Variants of a minibinder against a Schleiferilactobacillus RNase H domain

A phenylalanine lies on a strand of the target, an RNase H type-1 domain-containing protein from Schleiferilactobacillus. With a nearby leucine and isoleucine, it forms a hydrophobic patch bordered by arginines, lysines and glutamines. The binder has 94 residues. All structures here are computed rather than measured, as is each verdict on whether a swap helps, harms or preserves binding.

Target sequence: MIRLQTDGAFAPDGLAGAGIVWQQGAKRHTQSVPLTVQDNHAAEFKAAQLGFELLNDAGLKNEIVQFTTDSKAVVTALQKRYSHGYAPELAALLAVTDQFRLVFPKWVPKKTTHQVHELAQQALQRQRDQN

Starting binder, the first parent sequence: QNLTLILRVRKRGDRFELTVAAVDDDGTVYEFPKSANVSDDELAELLRSMVGDPDEVSVHVEDGNTIHIESKSGERRTYTVPDNGAPVDIRPLQ

Here is the predicted structure of the unmutated complex.
Amino acid sequence: MIRLQTDGAFAPDGLAGAGIVWQQGAKRHTQSVPLTVQDNHAAEFKAAQLGFELLNDAGLKNEIVQFTTDSKAVVTALQKRYSHGYAPELAALLAVTDQFRLVFPKWVPKKTTHQVHELAQQALQRQRDQN
Amino acid sequence: QNLTLILRVRKRGDRFELTVAAVDDDGTVYEFPKSANVSDDELAELLRSMVGDPDEVSVHVEDGNTIHIESKSGERRTYTVPDNGAPVDIRPLQ
């Protein structure tokens, strides 16, 4: 079983970042990735897509994945396979998640996602420091 | 709309077939189109992390068909999965 956590951060100045943590047994992996997206919900969808792409690149699509996020929009959209405002973002996410053996999406409160939140903020902040 | 995650469990020989679904406040069920066949140990591990804090919940499978879930707070649930392939729906403890 794989535990995947993602967070998308979007700032008022338009900068965005993804935090990704995934774990298999005792092995833990982290990523901090800059994003180009239009708003906070798009950042959350893209962070999730990148998280699952990392698992696929690691050859893990035959594993059961517990996916956690503080985005109700992402969890609801995955479960309904429908999003009113983010259909392209959901389609890109489903194109990856549908390749996996089984995905359990789980919503968690923001206060329980400190590491992925910090990783997302770090990716966002690195873009600021380059200007 | 609030969604409650459920796990649909069917007995398939010496393994279980799992389907993920969610139920809204109106009782509408949204199933994922995929299912997975899992062992007793895979099912127990998944339920432990799904139905609560993994450190606060124990899960075991008895006789290949009976699922026992117990929290440290003392909450207990028992599910008997029918051999005829009828599903059992498992909800979070909270």

Trial 1 swaps binder phenylalanine 32 to leucine and serine 49 to alanine. In a loop, Phe32 rests against target Gln79, Val103 and Pro105. In the helix, Ser49 hydrogen-bonds to target Gln66, and its backbone bonds to Gln66 and Lys106. Predicted binding is improved, and both swaps enter the parent sequence. Leu32 lies against target Gln79 and Arg81, while Ala49 keeps the backbone bonds and meets target Met1. The serine hydroxyl seems dispensable, though neither swap can take the credit alone.

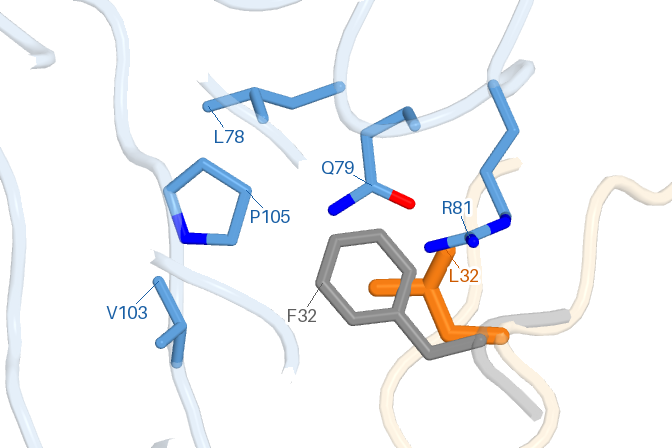
Phenylalanine 32 to leucine, with the old side chain gray, the new one orange, and target residues including Gln79, Arg81 and Val103 blue. Dashes in these pictures mark polar contacts in a single prediction; the text counts only contacts that most of the models share.

Trial 2 changes lysine 34 to glutamine and alanine 36 to aspartate. Loop residue Lys34 hydrogen-bonds to the target backbone at Asp98 and Phe100, and strand residue Ala36 touches target Leu102. The variant is expected to be a much weaker binder. Both new residues merely graze target Arg101. Losing the lysine's bonds and bringing a charge near a leucine could each be costly.

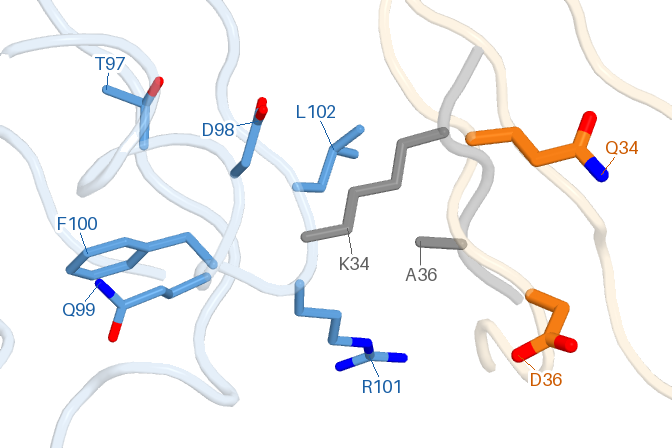
Lysine 34 to glutamine and alanine 36 to aspartate, beside target Asp98, Phe100, Arg101 and Leu102.

Trial 3 swaps alanine 21 to leucine and alanine 49 to glutamine. Ala21 brushes target Gln79 from a strand, and Ala49 contacts target Met1, Gln66 and Lys106. Predicted binding is reduced. Leu21 finds no lasting partner, and Gln49 loses the backbone bond to Lys106, perhaps because the added bulk shifts the binder.

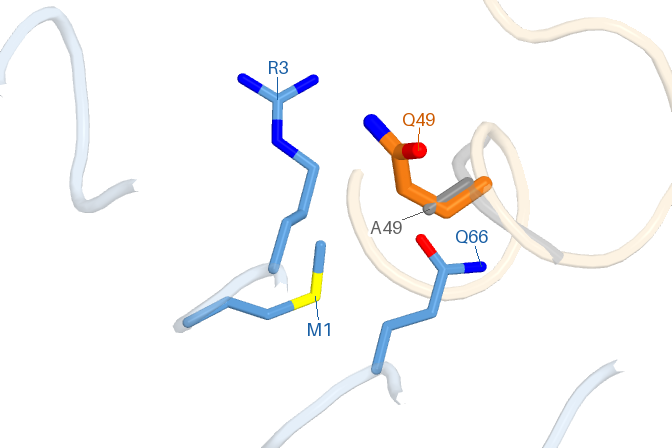
Alanine 49 to glutamine, near target Met1, Arg3 and Gln66.

Trial 4 changes leucine 46 to glutamine. From the helix, Leu46 presses on target Met1, Ile64 and Phe104. Predicted binding is greatly reduced, and the binder cannot be placed reliably. A polar amide probably suits this hydrophobic patch poorly.

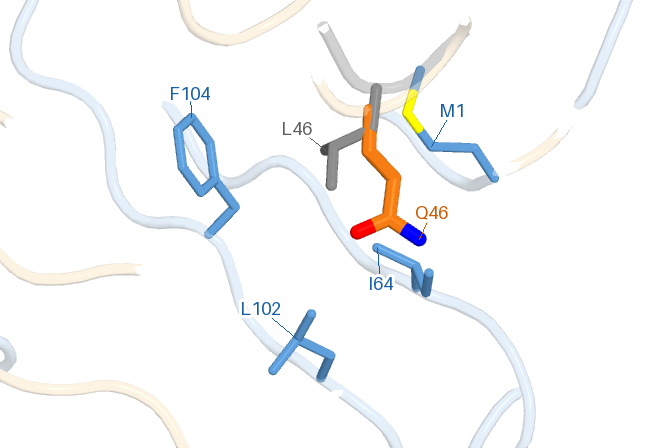
Leucine 46 to glutamine, with the variant laid onto the earlier pose near target Met1, Ile64 and Phe104.

Trial 5 combines leucine 7 to proline, lysine 34 to arginine and glutamate 45 to phenylalanine. Leu7 touches target Phe104, Lys34 bonds to the target backbone, and Glu45 leans on target Met1. A far weaker binder is expected. The modelled complex is too uncertain to give contacts. Proline may disrupt the binder's first strand, but the other swaps could also contribute.

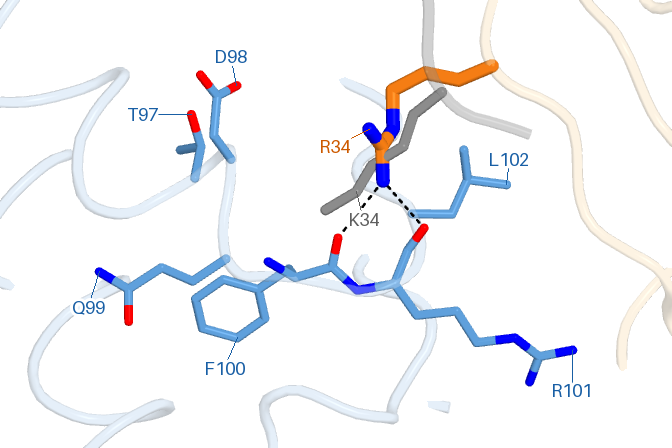
Lysine 34 to arginine, near target Asp98, Phe100 and Arg101.

Trial 6 swaps valine 20 to lysine, tyrosine 30 to glutamate and alanine 49 to glutamate. On the binder's strands, Val20 covers target Leu102 and Phe104, and Tyr30 lies along target Lys80. Ala49 holds its backbone bonds to target Gln66 and Lys106. Predicted binding is sharply reduced. Lys20 bonds to the backbone of target Val103, and Glu49 forms a salt bridge with target Arg3 but loses its backbone bond to Gln66. Glu30 leaves Lys80. A charge on the hydrophobic patch and the lost aromatic contact plausibly outweigh the new polar bonds.

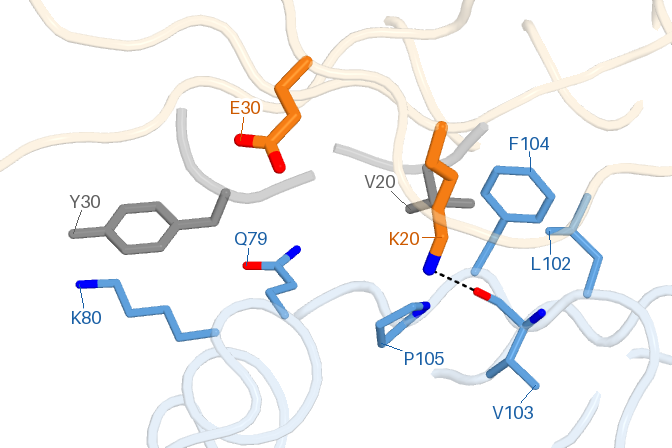
Valine 20 to lysine and tyrosine 30 to glutamate, with target Lys80, Leu102, Val103 and Phe104.

Trial 7 changes leucine 3 to tyrosine, alanine 21 to tyrosine and alanine 49 to glutamate. Loop residue Leu3 contacts target Thr76, Gln79 and Lys80, Ala21 skims Gln79, and Ala49 meets target Met1, Gln66 and Lys106. The result is expected to be a weaker binder. Tyr3 keeps the leucine's partners, Tyr21 has none, and Glu49 again pairs with target Arg3. Every variant with a longer residue at 49 lacks the backbone bond to Gln66 or to Lys106, suggesting that a small one fits better.

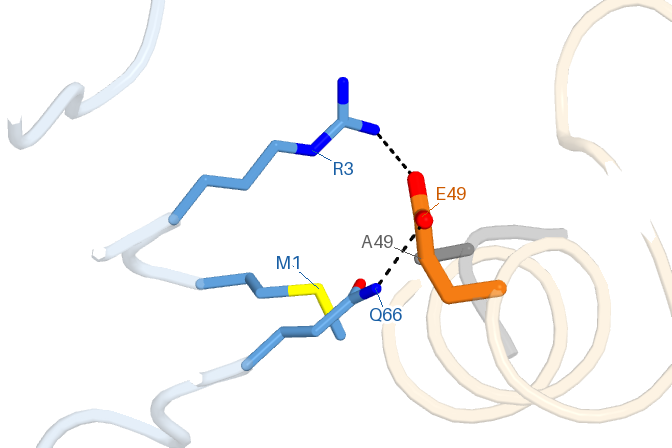
Alanine 49 to glutamate, beside target Met1, Arg3 and Gln66.

Trial 8 swaps leucine 32 to glutamine, where the leucine lies against target Gln79 and Arg81. Predicted binding is improved, and Gln32 joins the parent sequence. It stays against Arg81 and adds hydrogen bonds to the target backbone at Leu78 and Gln79. Its amide likely satisfies backbone groups exposed at the end of that helix, which leucine cannot do.

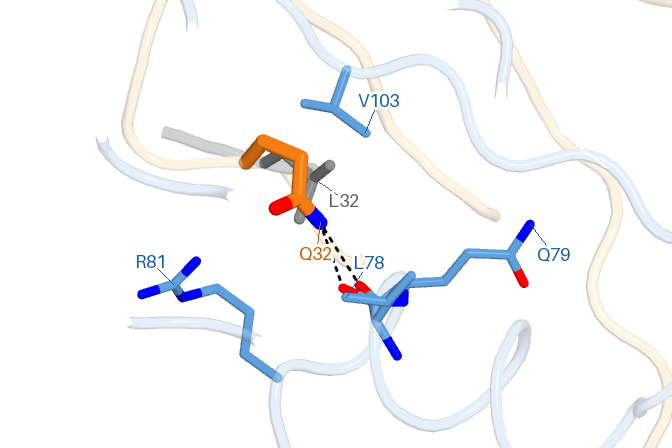
Leucine 32 to glutamine, with target Leu78, Gln79 and Arg81.

Trial 9 changes leucine 18 to valine and glutamine 32 to leucine. Strand residue Leu18 touches target Leu102, and Gln32 makes the bonds just described. Predicted binding is about unchanged, so the parent sequence stays. Val18 hardly reaches Leu102, and Leu32 gives up the hydrogen bonds. The contacts do not explain why this costs so little.

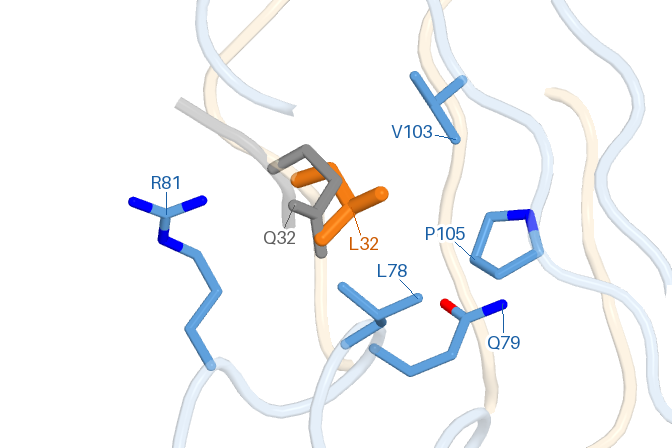
Glutamine 32 to leucine, with target Leu78, Gln79 and Arg81.

Trial 10 swaps valine 20 to proline and proline 33 to asparagine. Val20 sits on target Leu102 and Phe104, and loop residue Pro33 on target Arg81. A weaker binder is predicted. Pro20 keeps both partners, but Asn33 only grazes Arg81, and binder Met50 leaves Phe104. Proline may distort the strand, while asparagine may loosen the loop.

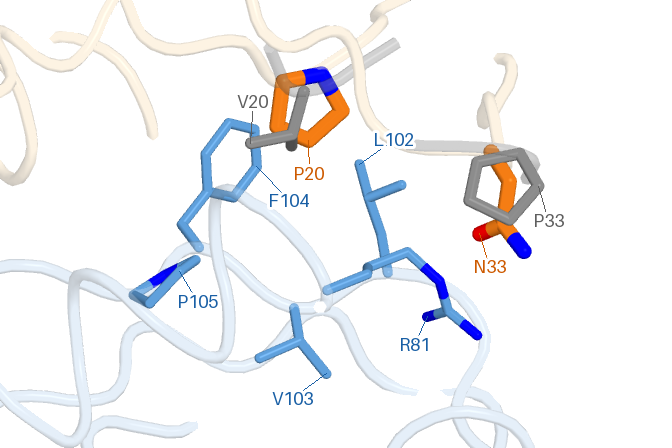
Valine 20 to proline and proline 33 to asparagine, near target Arg81, Leu102 and Phe104.

Trial 11 shortens glutamate 45 to aspartate, where the binder's helix meets target Met1. Predicted binding is essentially unchanged, and the swap is not kept. Asp45 scarcely reaches Met1, so that contact probably matters little.

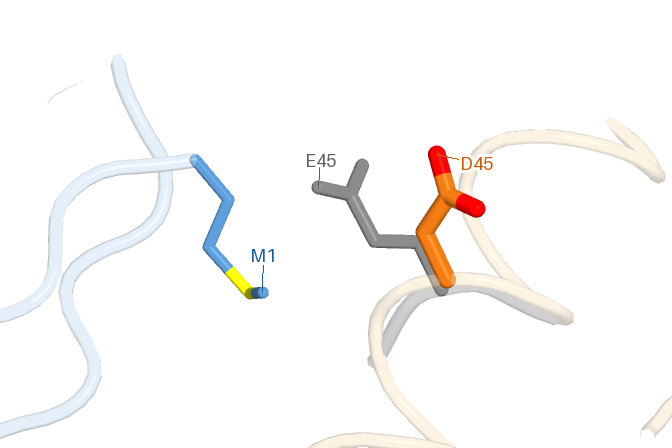
Glutamate 45 to aspartate, beside target Met1.

Trial 12 changes leucine 18 to tyrosine and tyrosine 30 to phenylalanine. The old residues touch target Leu102 and Lys80, respectively. Predicted binding is greatly reduced. Both new rings keep those partners, but binder Ala36 leaves Leu102 and binder Asn37 loses its backbone bond to target Arg101. The bulkier Tyr18 may push their strand away, although an effect of the missing hydroxyl at 30 is not excluded.

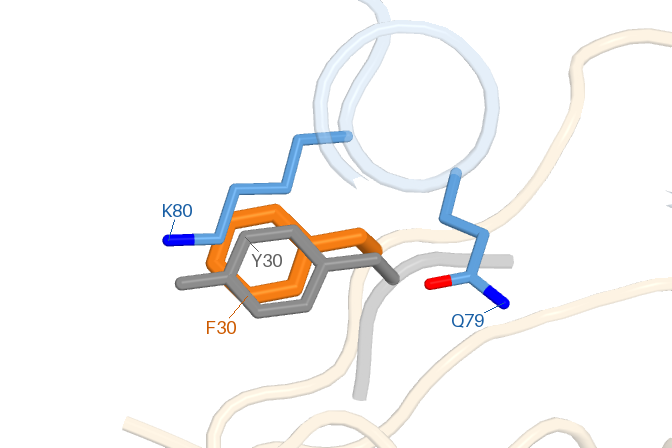
Tyrosine 30 to phenylalanine, near target Gln79 and Lys80.

Trial 13 swaps leucine 46 to valine. In the current parent sequence, Leu46 rests on target Phe104. The variant is expected to be a stronger binder and is carried forward. Val46 touches both Ile64 and Phe104 of the target, and binder Ala49 takes over from Met50 against Phe104. Unlike glutamine, valine keeps the position hydrophobic, and its smaller size may let the helix settle more snugly.

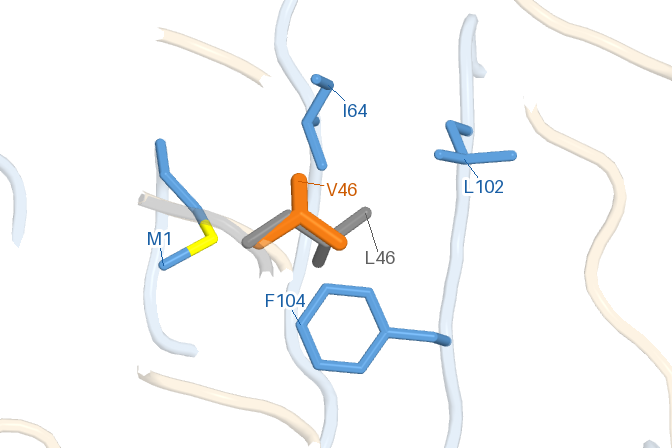
Leucine 46 to valine, with target Ile64, Leu102 and Phe104.

Trial 14 changes asparagine 37 to leucine, at a strand position whose backbone bonds to target Arg101. Predicted binding holds about level, and Asn37 stays. Leu37 makes the same bond, which presumably depends little on the side chain.

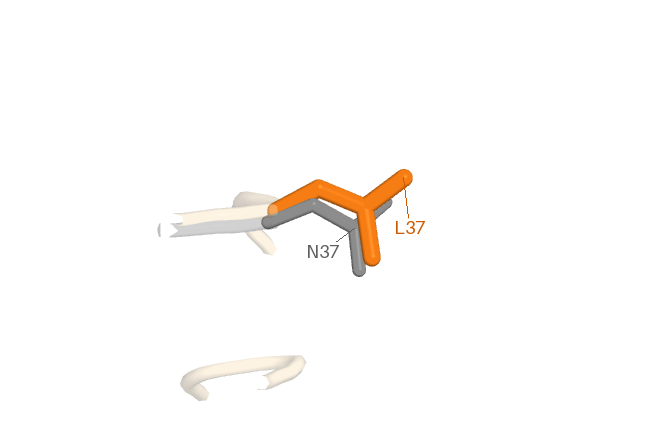
Asparagine 37 to leucine, with no target residue close enough to be drawn.

Trial 15 combines leucine 5 to proline, alanine 36 to serine and methionine 50 to histidine. Leu5 brushes target Gln79 and Pro105, Ala36 sits against target Arg101 and Leu102, and Met50 skims target Phe104 and Lys106. Predicted binding is improved, and all three pass into the parent sequence. Ser36 keeps the Leu102 contact and hydrogen-bonds to the backbone of Arg101, while Pro5 and His50 touch the target only lightly. The new bond is one possible cause, but it is not tested alone.

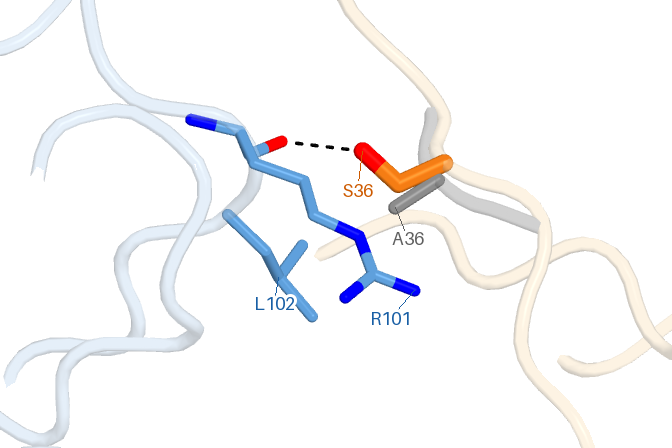
Alanine 36 to serine, beside target Arg101 and Leu102.

Trial 16 swaps serine 36 to alanine and aspartate 40 to leucine. Ser36 contacts target Arg101 and Leu102, whereas helix residue Asp40 has no lasting target partner. With predicted binding about unchanged, neither swap is kept. Ala36 retains only Leu102, and Leu40 stays out of contact. This casts doubt on the serine's bond as the sole source of the previous gain.

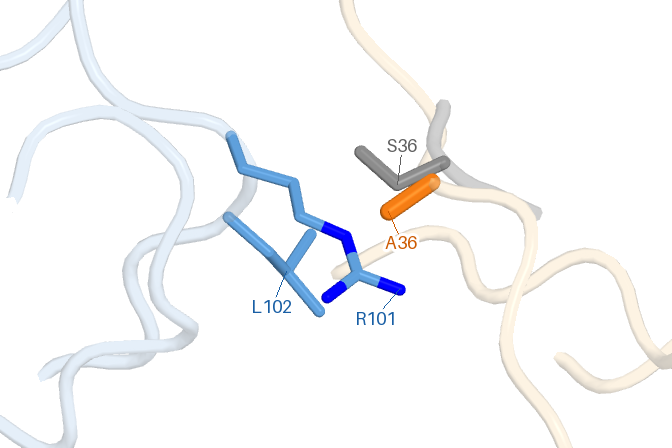
Serine 36 to alanine, beside target Arg101 and Leu102.

Trial 17 changes leucine 18 to tyrosine, serine 36 to valine and glutamate 45 to tyrosine. Leu18 and Ser36 share target Leu102, Ser36 also bonds to target Arg101, and Glu45 touches target Met1. A much weaker binder is expected. Tyr18 stays on Leu102, and Tyr45 bonds to the Met1 backbone and reaches target Ile64. However, Val36 loses contact, and Arg101 loses both its backbone bond with binder Asn37 and its salt bridge with binder Glu42. As in trial 12, crowding near Leu102 may pry this edge open.

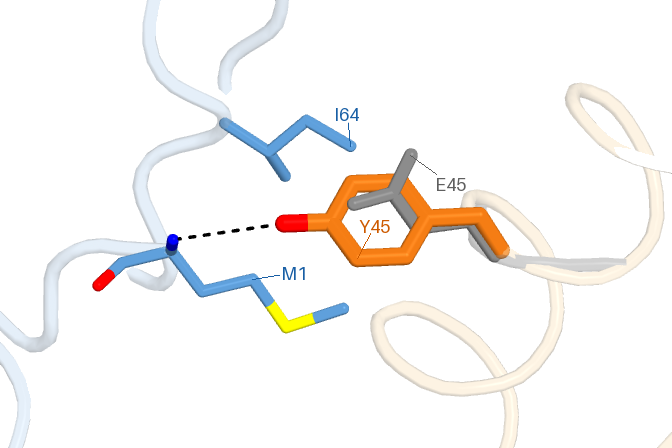
Glutamate 45 to tyrosine, with the old binder laid onto the new pose near target Met1 and Ile64.

Trial 18 swaps glutamine 32 to serine and glycine 52 to aspartate. Gln32 engages target Leu78, Gln79 and Arg81, and loop residue Gly52 grazes target Lys106. Predicted binding is reduced. Asp52 remains a glancing contact, and Ser32 has no steady partner. Serine is probably too short to bond like glutamine or pack like leucine, though the aspartate may share the blame.

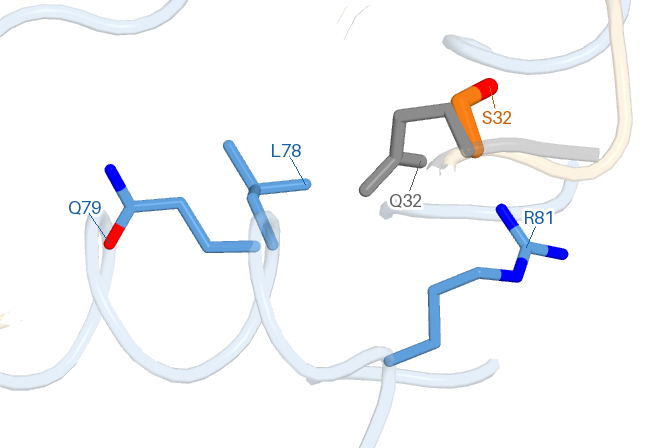
Glutamine 32 to serine, with target Leu78, Gln79 and Arg81.

Trial 19 changes proline 54 to leucine, in a loop where the proline lightly touches target Arg3. Predicted binding is about the same, and the parent sequence stands. Leu54 makes no lasting target contact, consistent with a peripheral position.

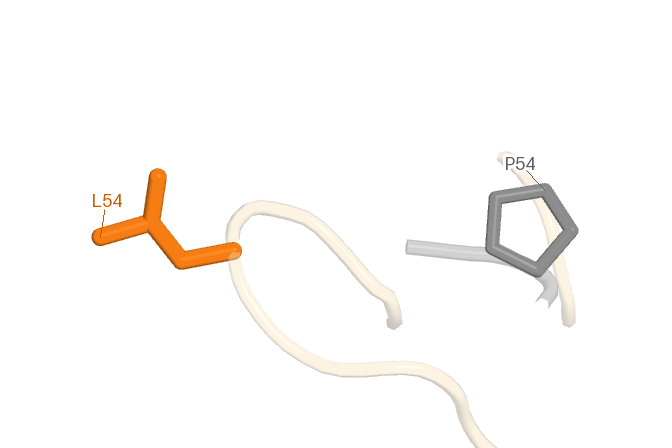
Proline 54 to leucine, with the old binder laid onto the new pose and no target residue near enough to be drawn.

The best design overall comes from trial 15 and is expected to be a far stronger binder than the start. It differs from the start in carrying Pro5, Gln32, Ser36, Val46, Ala49 and His50, and its interface is modelled with confidence.

Final sequence: QNLTPILRVRKRGDRFELTVAAVDDDGTVYEQPKSSNVSDDELAEVLRAHVGDPDEVSVHVEDGNTIHIESKSGERRTYTVPDNGAPVDIRPLQ

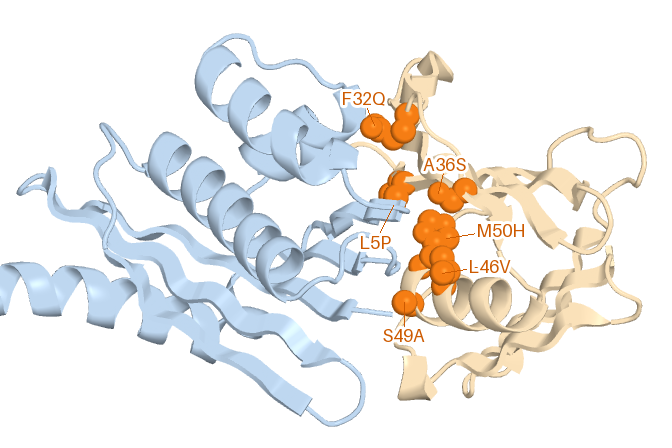
The whole final complex, with the target pale blue, the binder pale orange and the side chains that differ from the start as orange spheres.

The predictions favor modest hydrophobic side chains over target Ile64, Leu102 and Phe104, supplied by binder Leu18, Val20, Val46 and Ala49. At binder position 32 they favor glutamine, which reaches the target backbone at Leu78 and Gln79. Val46 and Gln32 have the most direct support, since each improves predicted binding as a single swap. Small residues appear to suit binder positions 36 and 49, preserving backbone bonds from Asn37 to target Arg101 and from Ala49 to target Gln66 and Lys106. Around the rim, the best design keeps Tyr30 on target Lys80, Pro33 on target Arg81, Lys34 bonded to the backbone of target Phe100, and Glu42 paired with target Arg101.

The predictions disfavor polar glutamine at binder position 46. Less certainly, because these swaps come in combinations, they also disfavor lysine or proline at 20, tyrosine at 18, aspartate or valine at 36, and long polar side chains at 49, even when one gains a salt bridge.